Side-chain swaps in a minibinder against a DUF2380 protein

The target was a DUF2380 domain-containing protein from Pseudomonadota, and the sequence used may represent a single domain of it.

Target sequence: MATGPALADDHQVAVFGFELIDSSLEGSMMGKDEAQQARLARMAPQLREAIADLGGYEIVDVARVQPKADASNLQSCGNCALTFAREVGADIAVVGTVQKVSNLILNINAYAFDVETGKPLARGSADIRSNTDESWERGLRYLFKNTLMKQLEAAR

Starting binder, a helical minibinder of 91 residues: SRRERLERMKEKLVEEFRKMFREEGLEEKFREFEEKLRKAGDLDEVIMLYEEALKKYIPKSFRRILKRVLALEEEFIELYEEEAAEKEANQ

In silico complex, binder last:
Amino acid sequence: MATGPALADDHQVAVFGFELIDSSLEGSMMGKDEAQQARLARMAPQLREAIADLGGYEIVDVARVQPKADASNLQSCGNCALTFAREVGADIAVVGTVQKVSNLILNINAYAFDVETGKPLARGSADIRSNTDESWERGLRYLFKNTLMKQLEAAR
Amino acid sequence: SRRERLERMKEKLVEEFRKMFREEGLEEKFREFEEKLRKAGDLDEVIMLYEEALKKYIPKSFRRILKRVLALEEEFIELYEEEAAEKEANQ
């Protein structure tokens, strides 16, 4: 099955795993935080579900390119996220970070780009003040509803 | 009340940071921190002042006081999550 007609207005969206930027004092002194790593790993799945729930977007499986994304610094690799997204047939690439200053000061960022043109379609940010499962989930939900969702709908 | 819990947290922070600033020989800077803290009107402002003071004035003793810092942060987290839950319940 080489081809089939795409649904009208369905966009193919690649959401890559979120990257941690840890500038905290305790992070430089402590070992790995397993719970924090699990929180980070849940960010992209949560965002994929939220985007899929909008309708008009289809989530593309990034599994075959995610190892390359993991080996890269998506924040400084130039356009490598767009290259990876193109490889999996996406129209939209979504990348994100969690910046940790301390267990009380974290910031979630997410960015959506048009894969063909490289132009930004949406960006969102949310401050969170607690390094907990609840706060990371709540923060990403807030970021999506109050920024990304509105900007993605406006760009259609 | 939320106001009462915030004021108790401020009092605890003054107590702990007075000790930390004294250990660093920075009592004059502690007065500056204390003034800002007394004017803080919500939890976000208190958290930001707390983090600024740790990084600006107490970085060389941070390793020595890490256990106390983590204990304070647990109290901030508890208060923050209680406020978040109250806001959700009231909406």

The site spanned three stretches of the target. One included the helical residues Leu25, Glu26 and Met29. Another ran from Val101 to Ile105, with Asn103 and Leu104 in a loop between strands. The third comprised the loop from Arg129 to Thr132 and a helix bearing Arg138 and Arg141. The binder faced this surface with helices 3 and 4.

All structures and binding outcomes here were computed, and none was checked by experiment. Each design was made from the best so far, the incumbent, and compared with it. Every swap was in the binder.

1. F62L and E73L together made predicted binding much weaker. In the incumbent, these helix 4 residues reached different patches: Phe62 lay against the target's Leu25, Glu26 and Met29, while Glu73 hydrogen-bonded to its Asn103 and touched Leu104. Leucine offered neither an aromatic ring nor a side-chain hydrogen bond. The design could not be placed reliably, and either swap could have been responsible.

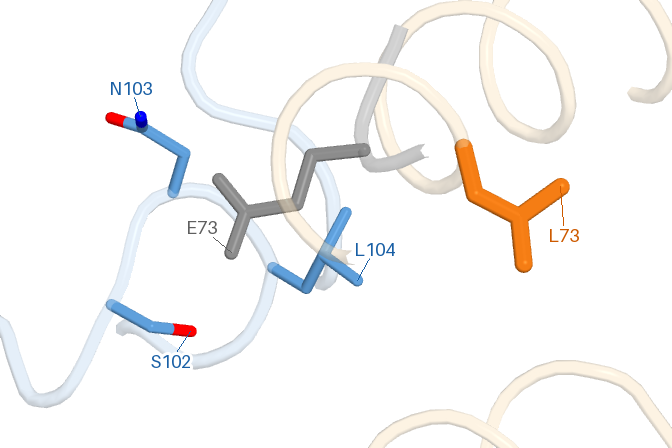
E73L laid onto the earlier design's pose, with the old side chain gray, the new one orange, and target residues Ser102, Asn103 and Leu104 blue. These views use one predicted model apiece and draw its polar contacts as dashes; the text counts only contacts that most of the models share.

2. I77A left the modelled interaction about the same. Ile77, on helix 4, had rested on the target's Leu104 and Ser130, whereas alanine only grazed those two and Thr132. The larger side chain therefore seemed to contribute little despite its place in the interface. The incumbent was kept.

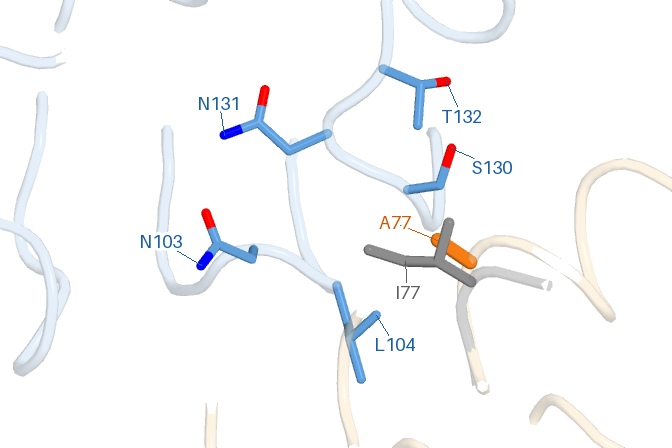
I77A beside target residues Leu104, Ser130 and Thr132.

3. With F62L alone, predicted binding was weaker. No dependable pose emerged, so leucine's contacts were unknown, but it plausibly covered the target's Leu25, Glu26 and Met29 less well than the broad phenyl ring had. The loss was smaller than in design 1, suggesting that E73L had added harm of its own.

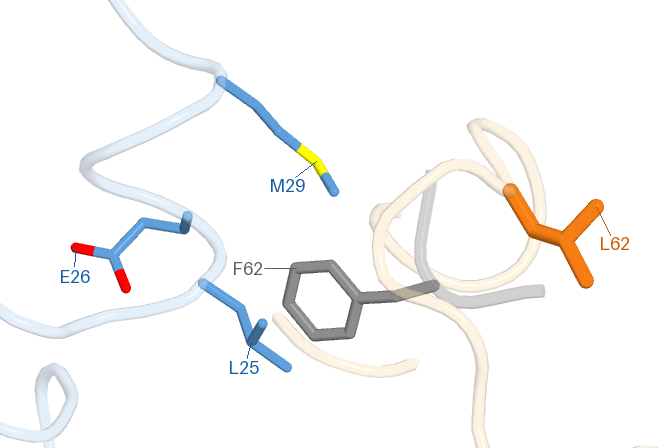
F62L laid onto the earlier design's pose, near target residues Leu25, Glu26 and Met29.

4. The design carrying E51L and E81T was far less likely to bind, by the model. Glu51 on helix 3 had hydrogen-bonded to the target's Ser102 and touched Ile105. Glu81 on helix 4 had hydrogen-bonded to the target's Ser130 and Thr132 and formed a salt bridge with Arg138. Without the two carboxylates, the binder's placement became uncertain. Lost polar contacts were a likely cause, though the cost could not be divided between the swaps.

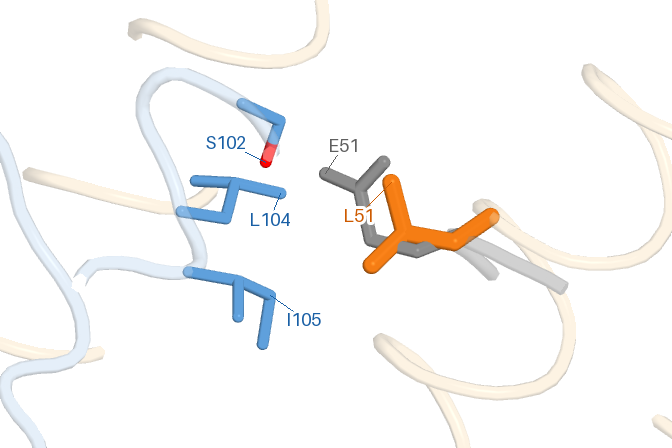
E51L with target residues Ser102, Leu104 and Ile105.

5. M48R weakened the modelled interaction. Met48, on helix 3, had made a nonpolar contact with the target's Ile105, and the arginine design gave no trustworthy arrangement. A positive charge may have been poorly suited to that hydrophobic neighbour, especially with the target's Arg129 nearby.

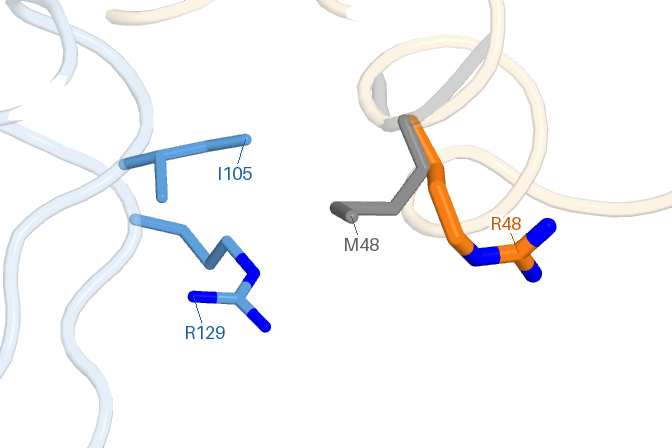
M48R near target residues Ile105 and Arg129.

6. After L70N, predicted binding was weaker. Leu70 on helix 4 had only brushed the target's Asn103, and asparagine made no lasting contact with the target, so the contacts explained little. Asparagine's lower tendency to form helices may have mattered.

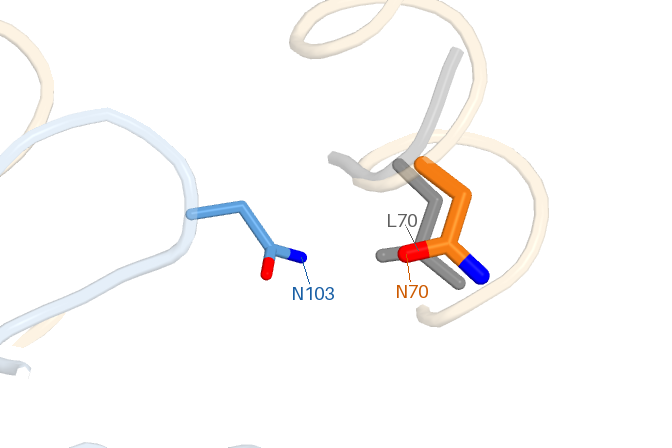
L70N and target residue Asn103.

7. E73I made the binder much less likely to bind, by the model. Isoleucine could not reproduce the hydrogen bond from Glu73 to the target's Asn103, and the complex was no longer well defined. Taken with design 1, this suggested that position 73 needed a polar partner for Asn103, even with the target's hydrophobic Leu104 so close.

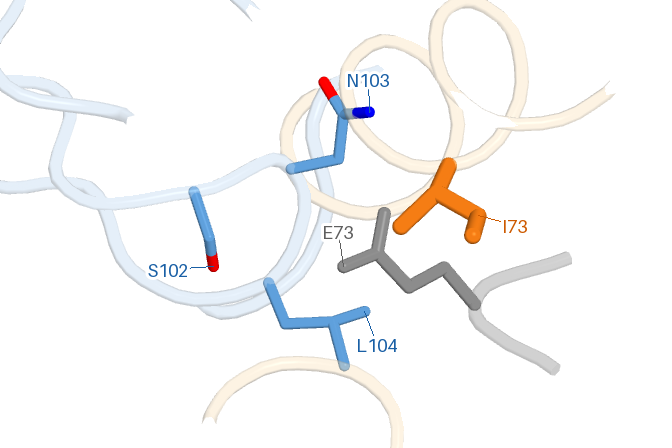
E73I laid onto the earlier design's pose, beside target residues Ser102, Asn103 and Leu104.

8. Pairing I47L with F76V made the modelled interaction much weaker. Ile47 on helix 3 and Phe76 on helix 4 had both pressed against the target's Leu104, with Ile47 also reaching its Arg129. The new contacts could not be read with confidence. Reshaping one side chain and shrinking the other may have loosened the enclosure around Leu104, but neither swap was tested alone.

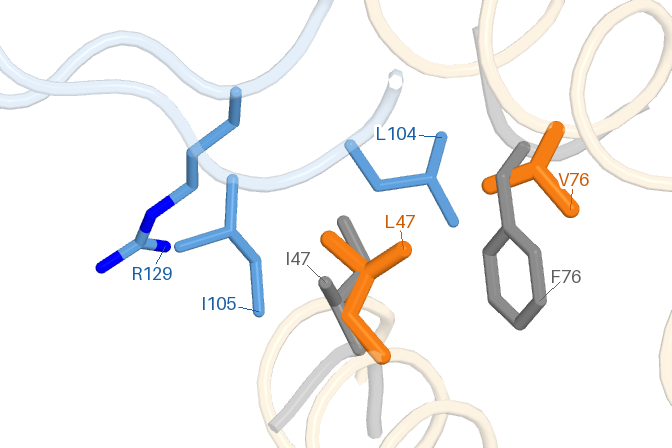
I47L and F76V with target residues Leu104, Ile105 and Arg129.

9. E81Y gave far weaker predicted binding. The swap removed the carboxylate that had engaged the target's Ser130, Thr132 and Arg138, and the model found no convincing fit for the design. A bulky, neutral tyrosine could not form the salt bridge, so charge and size probably both counted here.

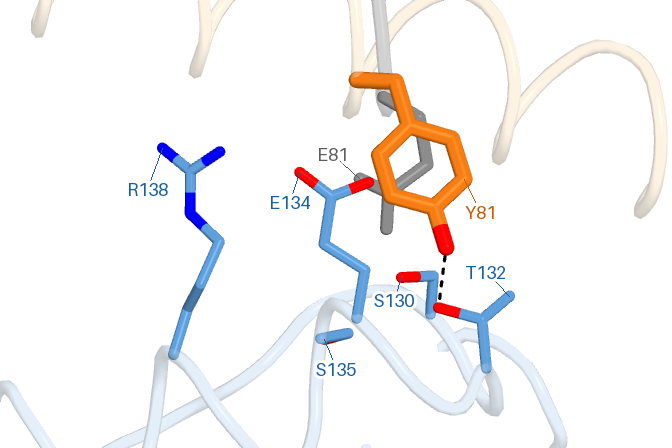
E81Y among target residues Ser130, Thr132 and Arg138.

10. With R63W, the modelled interaction got much weaker. Arg63 on helix 4 had lain against the target's Met29, and the tryptophan design had no settled position on the target. That contact did not readily explain so large a loss. The rigid ring may have fitted poorly, or arginine's charge may have been useful.

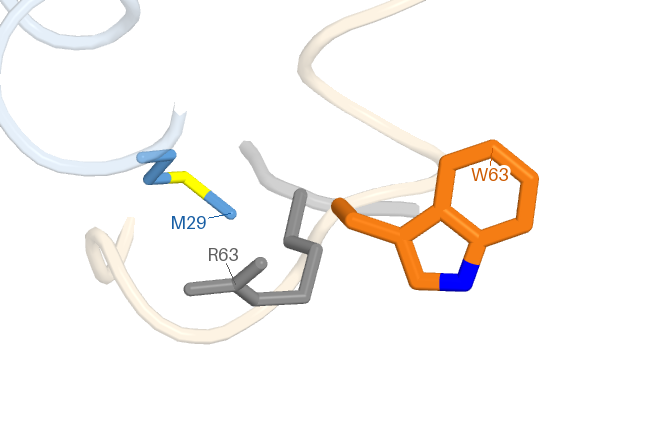
R63W next to target residue Met29.

11. F76Y left the design far less likely to bind, by the model. Phe76 had sat against the target's Leu104, and adding just a hydroxyl made the pose unreliable. A reasonable inference was that this nonpolar contact lacked either the room or a hydrogen-bonding partner for the added group.

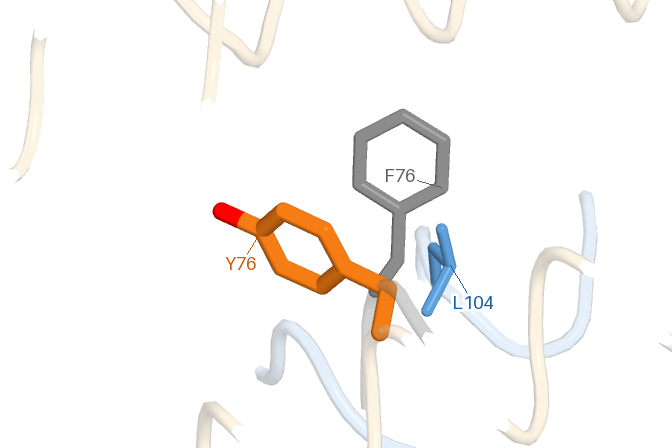
F76Y beside target residue Leu104.

12. R63F combined with Y80E weakened predicted binding sharply. Arg63 had touched the target's Met29, while Tyr80, farther along helix 4, had leaned on its Arg129 and Ser130. Although glutamate could in principle pair with Arg129, no credible pose supported that. The result echoed the aromatic swap in design 10, but did not isolate either change.

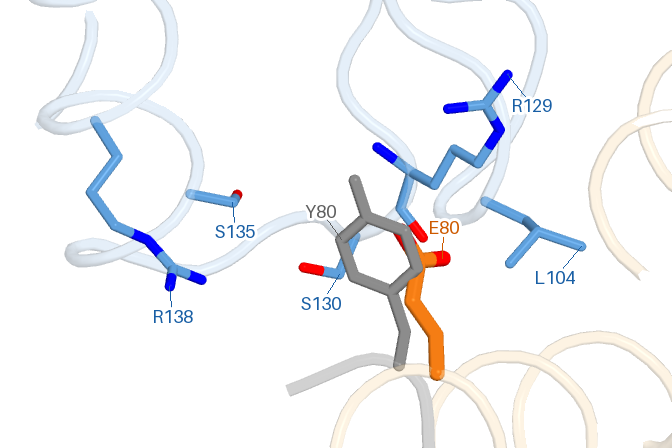
Y80E with target residues Leu104, Arg129, Ser130 and Arg138.

13. E73D made predicted binding much stronger. Aspartate kept the hydrogen bond to the target's Asn103 and nestled against that residue, where glutamate had touched Leu104. The same charge on a side chain one methylene shorter probably met Asn103 with better geometry or less flexibility, a reading consistent with the losses seen with leucine and isoleucine. This design replaced the starting binder as the incumbent.

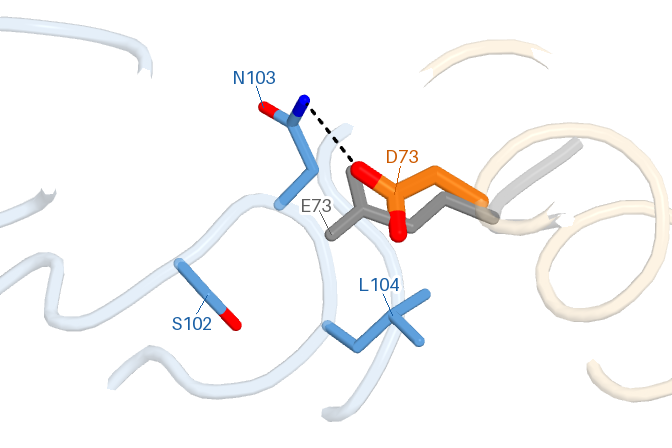
E73D with target residues Ser102, Asn103 and Leu104.

14. With I47V and Y80L, the modelled interaction got weaker. Val47 still touched the target's Leu104 but no longer reached Arg129, and Leu80 kept the contact with Arg129 but lost that with Ser130. The binder's Glu83 gained a salt bridge to the target's Arg129, which apparently did not make up for the reduced packing. Neither swap was kept from this design.

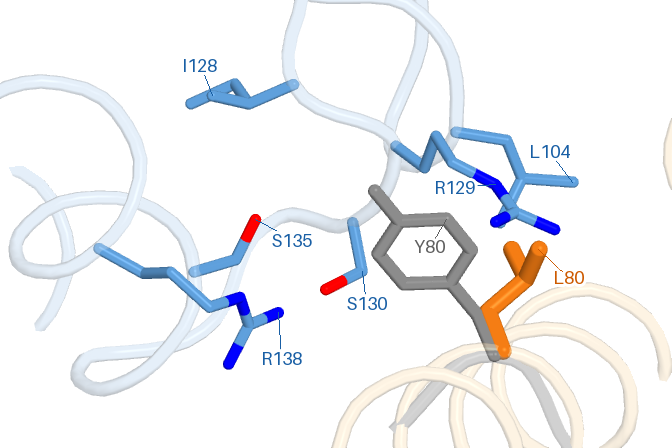
Y80L near target residues Leu104, Arg129 and Ser130.

15. I47V together with K55Y made the design more likely to bind, by the model. Lys55 on helix 3 had made no consistent target contact, whereas tyrosine hydrogen-bonded to the backbone of the target's Leu25 and Val101 and lay against Leu25. Val47 again kept only Leu104. Elsewhere, the binder's Ala84 met the target's Arg138, its Glu88 formed a salt bridge with Arg141, and its Tyr80 lost touch with Ser130. The tyrosine's new contacts offered a plausible explanation, although K55Y was never tested alone. Both swaps joined E73D in the new incumbent.

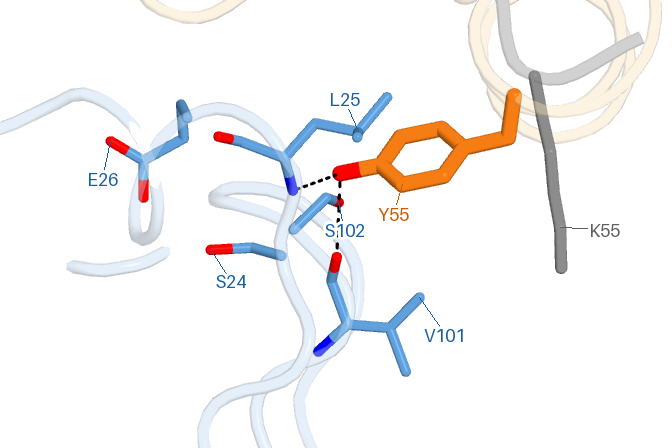
K55Y among target residues Leu25, Glu26, Val101 and Ser102.

16. L13A and I65Y left predicted binding essentially unchanged. Neither position 13 on helix 1 nor position 65 on helix 4 held a steady contact with the target, before or after. The binder's Asp73 picked up a contact with the target's Leu104 without evident benefit, and the incumbent stayed.

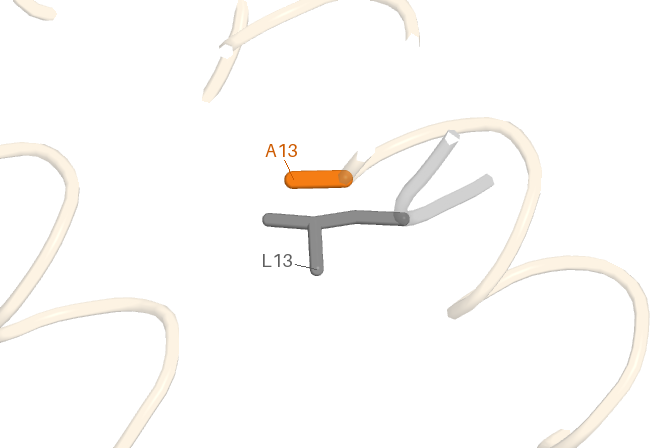
L13A, with no target residue close enough to be drawn.

The best design overall was design 15, carrying I47V, K55Y and E73D. Its predicted binding was much stronger than that of the starting binder, and its interface was modelled with confidence.

Final sequence: SRRERLERMKEKLVEEFRKMFREEGLEEKFREFEEKLRKAGDLDEVVMLYEEALYKYIPKSFRRILKRVLALDEEFIELYEEEAAEKEANQ

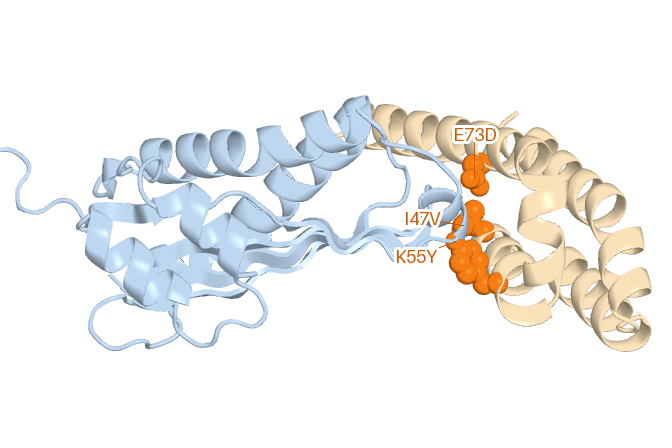
The whole final complex, with the target pale blue, the binder pale orange, and side chains that differ from the start as orange spheres.

The predictions favored a binder that surrounded the target's Leu104 with hydrophobic side chains and met the neighbouring polar groups precisely. The binder's Val47, Tyr50, Phe76 and Ile77 formed that surround, with phenylalanine strongly preferred to tyrosine at 76 and alanine tolerated at 77. The clearest polar preferences were a short carboxylate at 73 for the target's Asn103, and glutamate at 81 for its Ser130, Thr132 and Arg138. The best design also set Glu51 against the target's Ser102, Tyr55 against the backbone of Leu25 and Val101, Tyr80 against Arg129 and Glu88 against Arg141, though their separate contributions were not established. The binder's Phe62, Arg63 and Leu66 covered the patch around the target's Met29.

The predictions argued against replacing the binder's carboxylates at 73 and 81 with aliphatic or aromatic side chains, and against leucine at 62, tryptophan at 63, arginine at 48 and asparagine at 70.